Side-chain substitutions in a minibinder against an Agricanvirus virion structural protein

The target was a virion structural protein from Agricanvirus, possibly a single domain of it: MKQVAANVNVLSVDYRFGAKQMETYAKFITDALTAGRKVFIYADKEARAKVNELFPNVLGQEVMEKVLVRAYPISELTAVNVGRGMSNMSAIFISETGRYTDLITKTFSVVTGHDALIVECSEVVA

The starting design was a 94-residue minibinder: SELARKLESLLDRAVALANEVRNDPAATYEDLKAKIAALADEIERLGAEVEATTDPDKSFYRLQVMMSRVAIRIIFRLLRERFGPDPLFERMLQ

This is the structural model for those sequences.
Amino acid sequence: MKQVAANVNVLSVDYRFGAKQMETYAKFITDALTAGRKVFIYADKEARAKVNELFPNVLGQEVMEKVLVRAYPISELTAVNVGRGMSNMSAIFISETGRYTDLITKTFSVVTGHDALIVECSEVVA
Amino acid sequence: SELARKLESLLDRAVALANEVRNDPAATYEDLKAKIAALADEIERLGAEVEATTDPDKSFYRLQVMMSRVAIRIIFRLLRERFGPDPLFERMLQ
Repeated sequence: MKQVAANVNVLSVDYRFGAKQMETYAKFITDALTAGRKVFIYADKEARAKVNELFPNVLGQEVMEKVLVRAYPISELTAVNVGRGMSNMSAIFISETGRYTDLITKTFSVVTGHDALIVECSEVVA
Repeated sequence: SELARKLESLLDRAVALANEVRNDPAATYEDLKAKIAALADEIERLGAEVEATTDPDKSFYRLQVMMSRVAIRIIFRLLRERFGPDPLFERMLQ
């Protein structure tokens, strides 16, 4: 895992939803919730289906009720919510490509009260 | 592309301005206001250019514009934290 800003880490993976990756996501989520942070998962359509299918089995329904799953790319309403000072947000970004990594890194570097984990996968879903 | 370069530069300027608001004790409120106004004007000008383009990457450019707008809102919040509320900026933060 590579730190690209004070509050942004990039996880480069061969598969987005393998057992190792799920352990990393679960640790990020549970640590953030234990710290009292709001937790968001931003994922493309295909990844969102996998999140909704797999994460309850790994994290349990109670934890998943506290996590907010949102569309990727980020909607304007989501961007406004980030700007309104949700100062204790932790976000996972799961994308089919790495083209958004620089954009997310720069944006989250402005919001230093937030944490981001960006998941990059070498396999690109067309 | 030239539009992509402009949009990347725009976000870099927003990050730099946020750091100036956060970290430069010598920066004055009037100077920072002027820089934010200039940056906000440029974001909207480039946003219009993005809406007019036929480039296949138009939706990515729209996201870059949106993220620059987010950065501006965050800069307004940083100003409020450092200098207190300003009625003009409070309307923009709603």

The site centered on two largely helical stretches of the target, Ile74 to Arg84 and Arg99 to Thr112. The binder's first helix lay against target Leu103, Lys106 and Val110, while its third helix reached both stretches. Salt bridges joined binder Asp12 to target Lys106 and binder Asp57 to target Arg99.

All structures and outcomes here were computed, and none was confirmed by experiment. Each mutant was made from the best binder so far, called the incumbent, and its substitutions were carried forward only if it ranked higher.

The first mutant, Met66Asp, roughly matched the starting design in predicted binding. Methionine on the third helix had rested against target Glu76 and Ala79, whereas aspartate made no steady contact. The methionine's packing therefore seemed to contribute little.

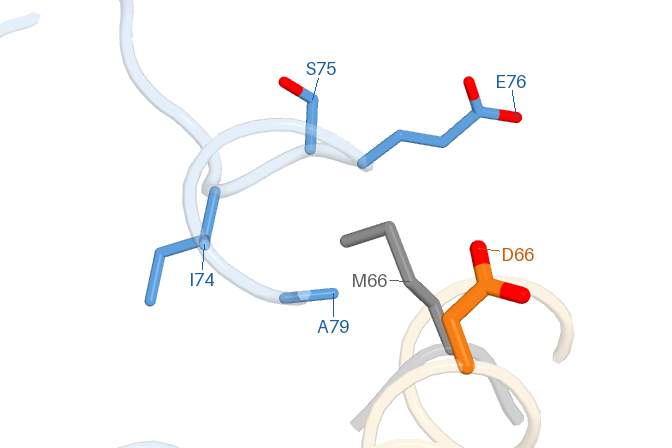
Met66Asp is shown near target Glu76 and Ala79, with the old side chain gray, the new one orange and target residues blue. Here and below, any dashes link polar atoms that lie close in one sampled model; the text goes by what most predictions agree on, which may be fewer bonds.

When Asp12Trp and Met66Ile were modeled together, the complex was greatly destabilized. The binder could no longer be placed with confidence, so its new contacts were unknown. Losing the salt bridge to target Lys106 was a plausible cause, although the branched isoleucine may also have mattered.

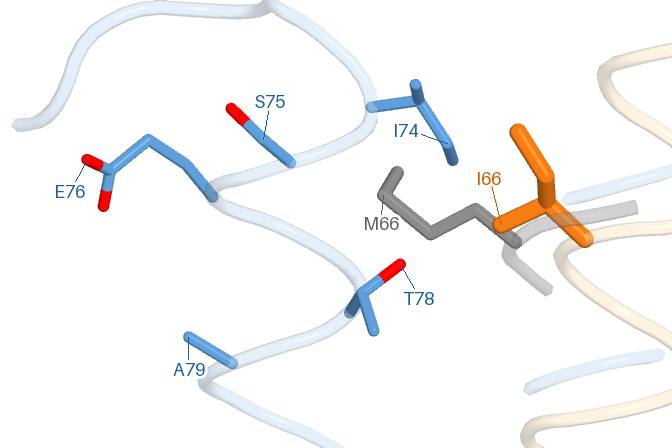
Met66Ile is shown beside target Glu76, Thr78 and Ala79.

With Phe60Met, the binder's predicted hold on the target loosened. The ring, early in the third helix, had lain against target Arg99 and Tyr100, and the mutant had no reliable placement. A flexible methionine was probably a poor replacement for a flat aromatic face.

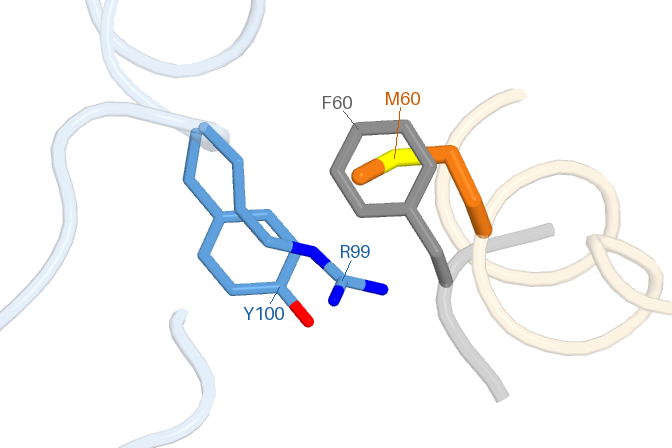
Phe60Met is shown with target Arg99 and Tyr100.

For Leu11Trp with Val70Leu, computed binding deteriorated sharply. Leu11 on the first helix had touched target Leu103 and Lys106, and Val70 on the third had touched target Ala79. Both replacements were larger, suggesting crowding, but there was no trustworthy complex in which to check.

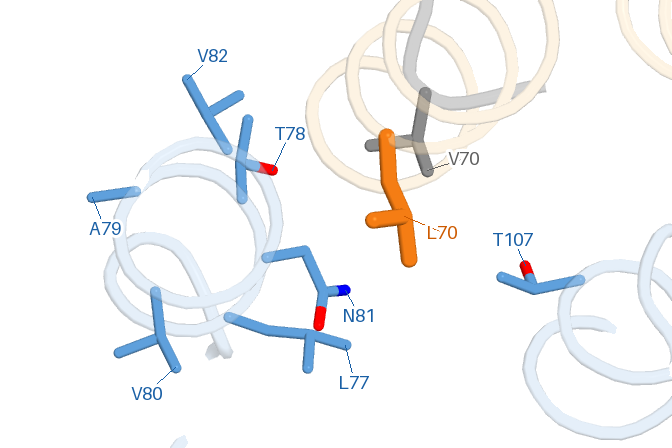
Val70Leu is shown among target Ala79, Val82 and Thr107.

According to the model, Met66Glu probably left affinity about where it was. Glutamate kept the contact with target Ala79 but not Glu76, and binder Arg73 no longer sat close to the like-charged target Arg84. Position 66 had now tolerated both acidic residues, though neither was kept.

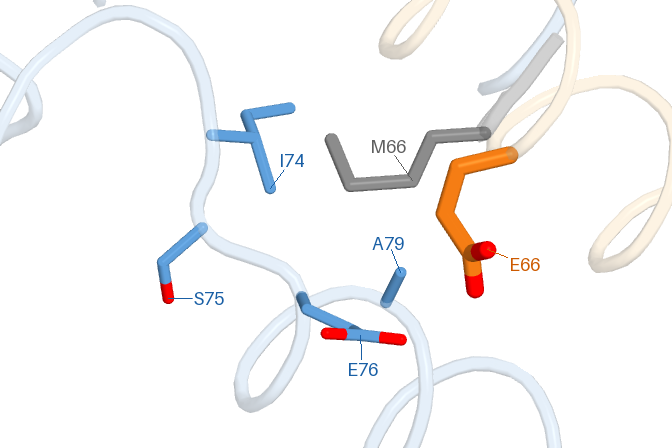
Met66Glu is shown near target Glu76 and Ala79.

The Arg22Ser substitution compromised predicted affinity. Arginine had reached from the first helix to hydrogen-bond with the backbone of target Val110. Serine was presumably too short to do the same, although the mutant's position on the target was uncertain.

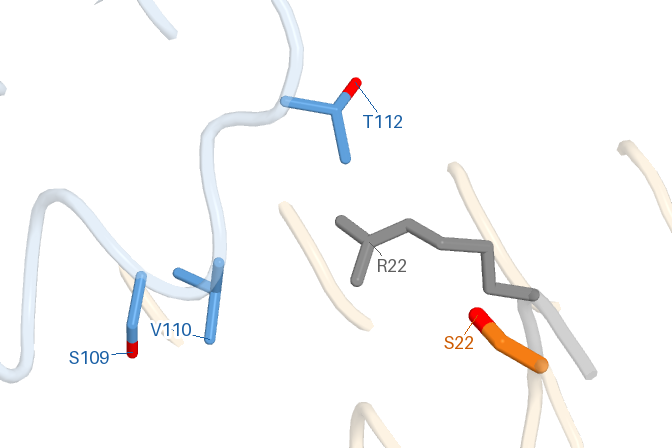
Arg22Ser is shown with target Ser109, Val110 and Thr112.

The pair Leu11Tyr and Val70Tyr fell far below the incumbent in predicted binding. Aromatic rings replaced the aliphatic groups facing target Leu103, Lys106 and Ala79, and no dependable arrangement emerged. Enlarging both positions had now failed twice, suggesting that at least one had little spare room.

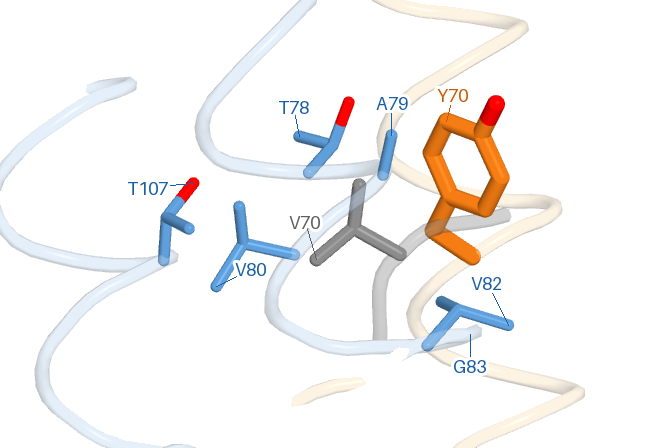
Val70Tyr is shown among target Ala79, Val82, Gly83 and Thr107.

When the binder's Ile74Ala was modeled, the complex was stabilized, and this mutant became the incumbent. Alanine on the third helix still touched target Val110 and Val111, as isoleucine had. Binder Ala71 now also met Val110, binder Arg22 gained a hydrogen bond to the backbone of target Ser109, and binder Arg73 was no longer near target Arg84. The smaller side chain may have let the helices settle closer to the target.

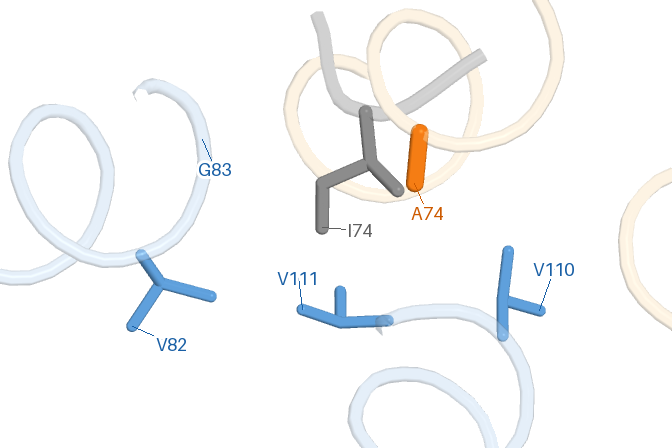
Binder Ile74Ala is shown with target Val82, Gly83, Val110 and Val111.

With Glu8Asp and Ala71Met, the predicted hold tightened, and both were carried forward. Where Ala71 had reached only target Val110, methionine spanned Lys106, Thr107 and Val110, although binder Leu11 lost Lys106 and binder Val70 lost Thr107. Position 8 on the first helix, previously without a steady partner, now placed a negative charge near target Asp102. The methionine's broader packing looked the likelier benefit, but neither substitution was tried alone.

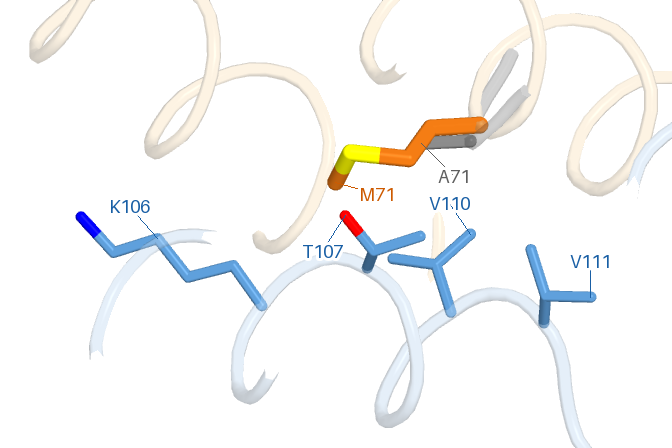
Ala71Met is shown against target Lys106, Thr107, Val110 and Val111.

For Ala74Leu, computed binding dropped far below that of the incumbent. Leucine touched target Val110 where alanine had touched Val111. Binder Leu11 regained target Lys106, but binder Met71 lost it, and binder Val70 lost target Gly83. Together with the earlier isoleucine result, this suggested that bulk at binder position 74 disturbed the fit of its neighbors.

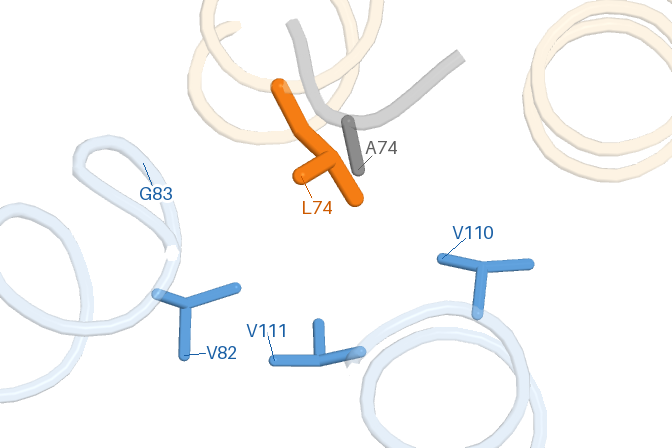
Ala74Leu is shown with target Val82, Gly83, Val110 and Val111.

The model indicated that Ala14Trp with Arg22Asn probably lowered affinity a great deal. In the incumbent these first-helix residues only grazed the target, Ala14 at Val110 and Arg22 at Ser109, Val110 and Thr112. The mutant could not be placed reliably, and such light contacts did not explain so large a loss. Either added bulk or lost reach could have contributed.

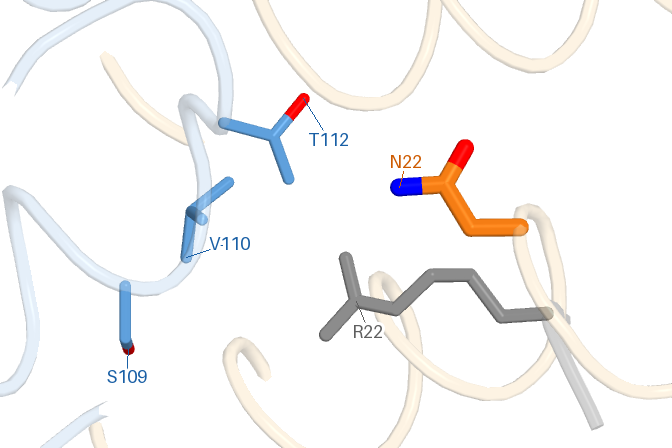
Arg22Asn is shown beside target Ser109, Val110 and Thr112.

The Arg73Val and Arg77Thr substitutions together reduced predicted affinity. On the third helix, valine lay against target Gly83 and Arg84, where Arg73 had only skimmed Gly83. Threonine brushed the same pair but lacked the hydrogen bond from Arg77 to the Gly83 backbone. A new backbone hydrogen bond between binder Ala74 and target Gly83 apparently did not compensate for losing the arginines.

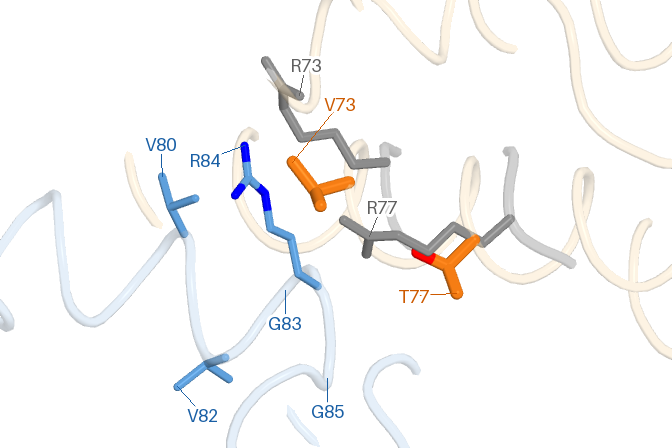
Arg73Val and Arg77Thr are shown near target Gly83, Arg84 and Gly85.

The mutant carrying Asp12Glu and Phe60Pro was predicted to underperform the incumbent by a wide margin. Its placement was uncertain, leaving the fate of the salt bridge to target Lys106 unknown. Glutamate at least preserved the charge, whereas proline removed both the ring facing target Arg99 and Tyr100 and a backbone hydrogen-bond donor in a helix. Proline was the stronger suspect, though the pairing left that unproven.

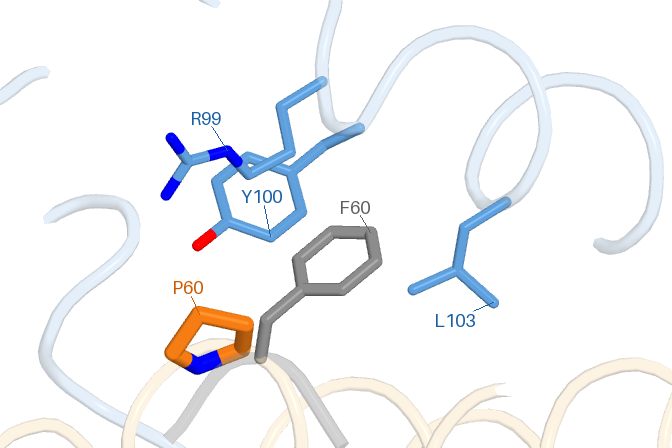
Phe60Pro is shown with target Arg99, Tyr100 and Leu103.

When Leu63Tyr was modeled, the complex was destabilized. Tyrosine on the third helix kept leucine's contacts with target Ile74, Tyr100 and Leu103, added target Pro73, and hydrogen-bonded to the backbone of target Ile74. Binder Arg77 also gained a bond to the backbone of target Arg84. These gains did not explain the decline, a reminder that more contacts need not mean a better fit.

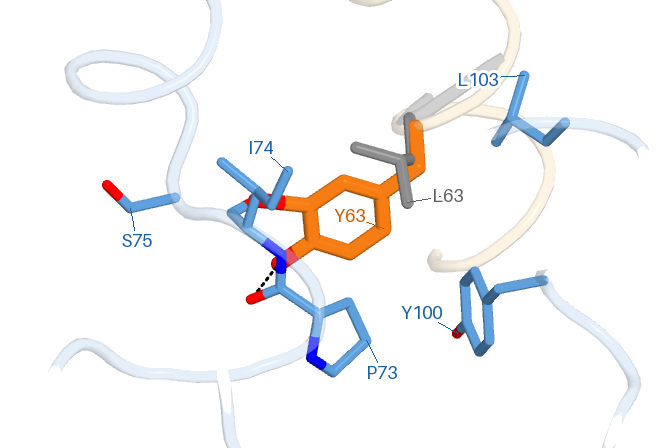
Leu63Tyr is shown among target Pro73, Ile74, Tyr100 and Leu103.

With Ala14Leu and Met66Ala, the computed hold on the target tightened, making this mutant the incumbent. Leucine, like the alanine before it, only brushed target Val110. Ala66 gave up methionine's contact with target Ser75 and lightly touched Glu76 and Ala79, while binder Leu63 took up Ser75. Trimming position 66 may have made room, or Leu14 may have steadied the binder itself, but the effects could not be separated.

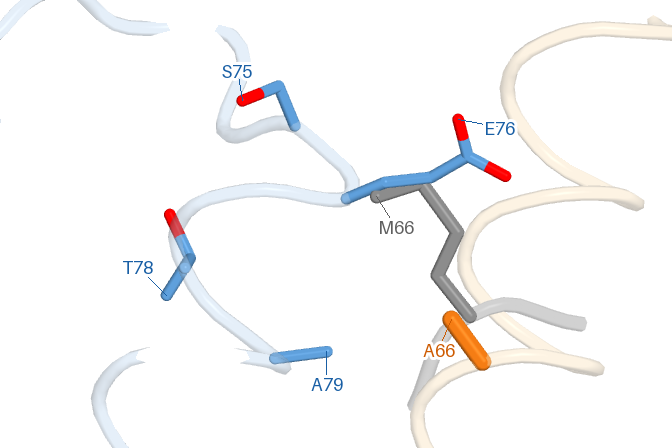
Met66Ala is shown near target Ser75, Glu76, Thr78 and Ala79.

For Arg62Lys with Met67Gln, predicted binding deteriorated. Met67, midway along the third helix, had nestled among target Thr78, Ala79, Leu103 and Thr107. Glutamine kept Leu103 and hydrogen-bonded to Thr107 but lost the others, while lysine gave up arginine's faint contact with target Glu76. The hydrogen bond was probably a poor trade for nonpolar packing, although lysine could have shared the blame.

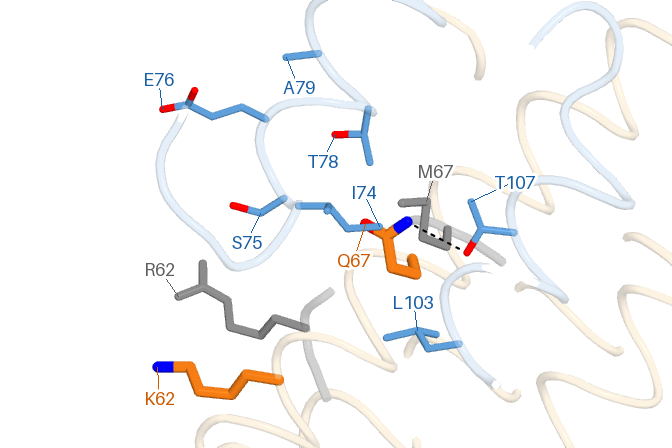
Met67Gln and Arg62Lys are shown with target Glu76, Thr78, Ala79, Leu103 and Thr107.

By the model's estimate, Ile75Arg probably lowered affinity severely. Isoleucine on the third helix had leaned on target Val110, and the mutant yielded no convincing complex. A long, charged side chain was likely ill suited to this nonpolar spot.

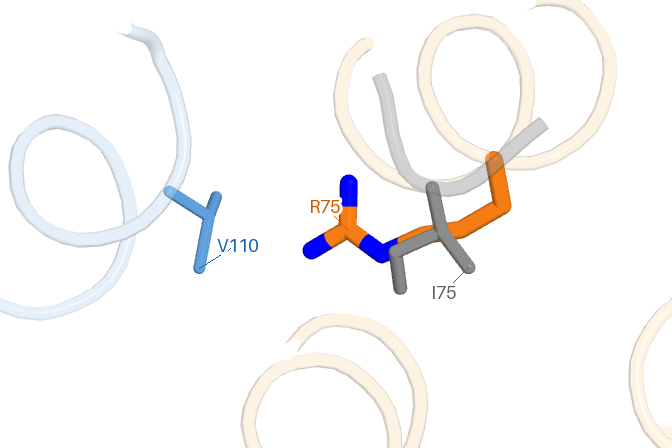
Ile75Arg is shown beside target Val110.

The Gln64His and Met67Leu substitutions weakened expected affinity. Histidine touched target Leu103 just as glutamine had. Leucine kept target Leu103 and Thr107 but exchanged Thr78 and Ala79 for Leu77. Binder Leu11 gained target Lys106, while binder Leu63 and Val70 lost target Ser75 and Gly83, respectively. This hinted that methionine's unbranched shape mattered as well as its nonpolar character, though an effect of histidine was not excluded.

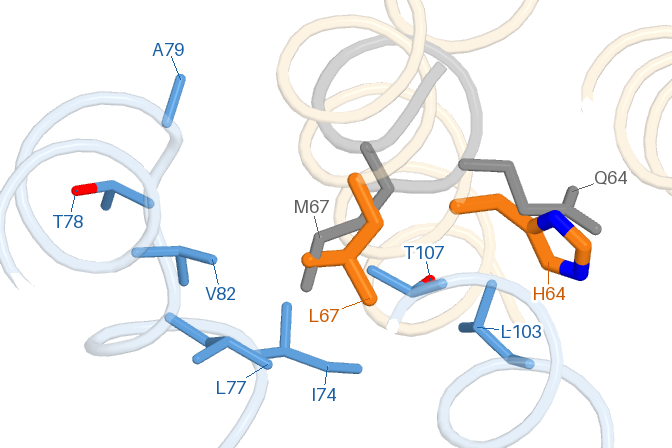
Met67Leu and Gln64His are shown among target Leu77, Thr78, Ala79, Leu103 and Thr107.

The combination of Tyr29Lys and Met67Ala stood far below the incumbent in predicted binding. Position 29 on the second helix had no steady target contact before or after. Ala67 retained only target Leu103, and binder Leu11, Leu63 and Gln64 all lost that residue. Removing methionine plausibly hollowed out the middle of the interface, though Lys29 might also have disturbed the binder's fold.

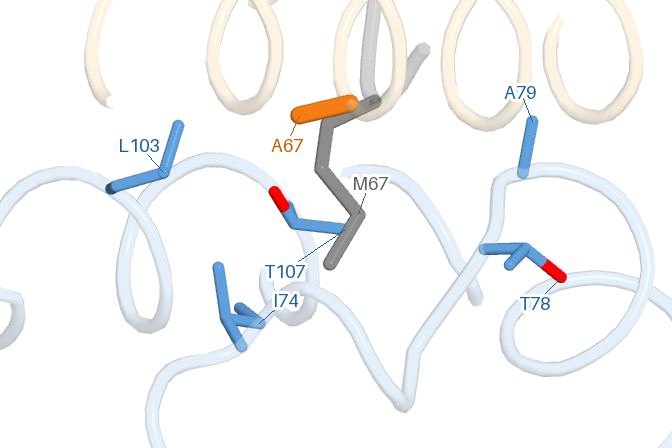
Met67Ala is shown with target Thr78, Ala79, Leu103 and Thr107.

The best design overall carried Glu8Asp, Ala14Leu, Met66Ala, Ala71Met and Ile74Ala. It ranked far above the start in predicted binding, and its interface was modeled with confidence.

Its sequence was: SELARKLDSLLDRLVALANEVRNDPAATYEDLKAKIAALADEIERLGAEVEATTDPDKSFYRLQVAMSRVMIRAIFRLLRERFGPDPLFERMLQ

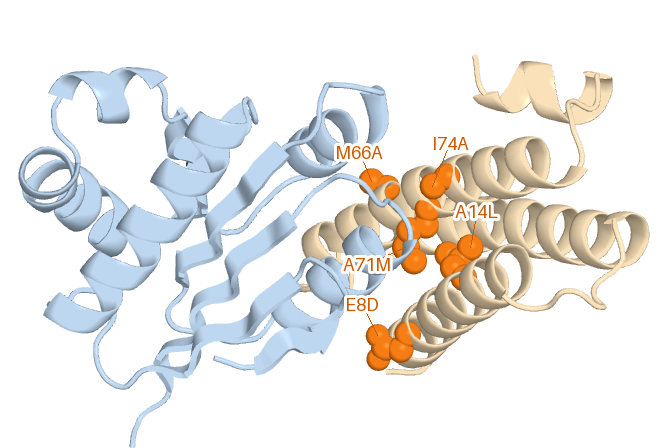
The whole final complex is shown with the target pale blue, the binder pale orange and the side chains that differ from the start as orange spheres.

Taken together, the predictions favored a closely fitted, largely nonpolar face on the binder's third helix. It had an aromatic Phe60 against target Arg99 and Tyr100, an aliphatic Leu63 beside target Tyr100 and Leu103, and a flexible Met67 bridging both stretches of the site. Farther along, it had a compact Val70 at target Ala79, a long Met71 across target Lys106, Thr107 and Val110, a small Ala74 at target Val111 and a nonpolar Ile75 at target Val110. The evidence was most direct for positions 60, 63, 74 and 75, which were each changed alone. Position 66 was permissive.

Around that face, the favored design kept binder Leu11, Val15 and Ala18 against target Leu103, Lys106 and Val110, with a long Arg22 reaching the target backbone. It also kept acidic Asp12 and Asp57 opposite target Lys106 and Arg99, although neither salt bridge was tested in isolation. The predictions disfavored bulk at binder position 74, arginine at 75, tyrosine at 63, loss of the ring at 60 and a short side chain at 22. On the weaker evidence of paired substitutions, they also argued against replacing Met67, enlarging positions 11 and 70 together, or removing both Arg73 and Arg77.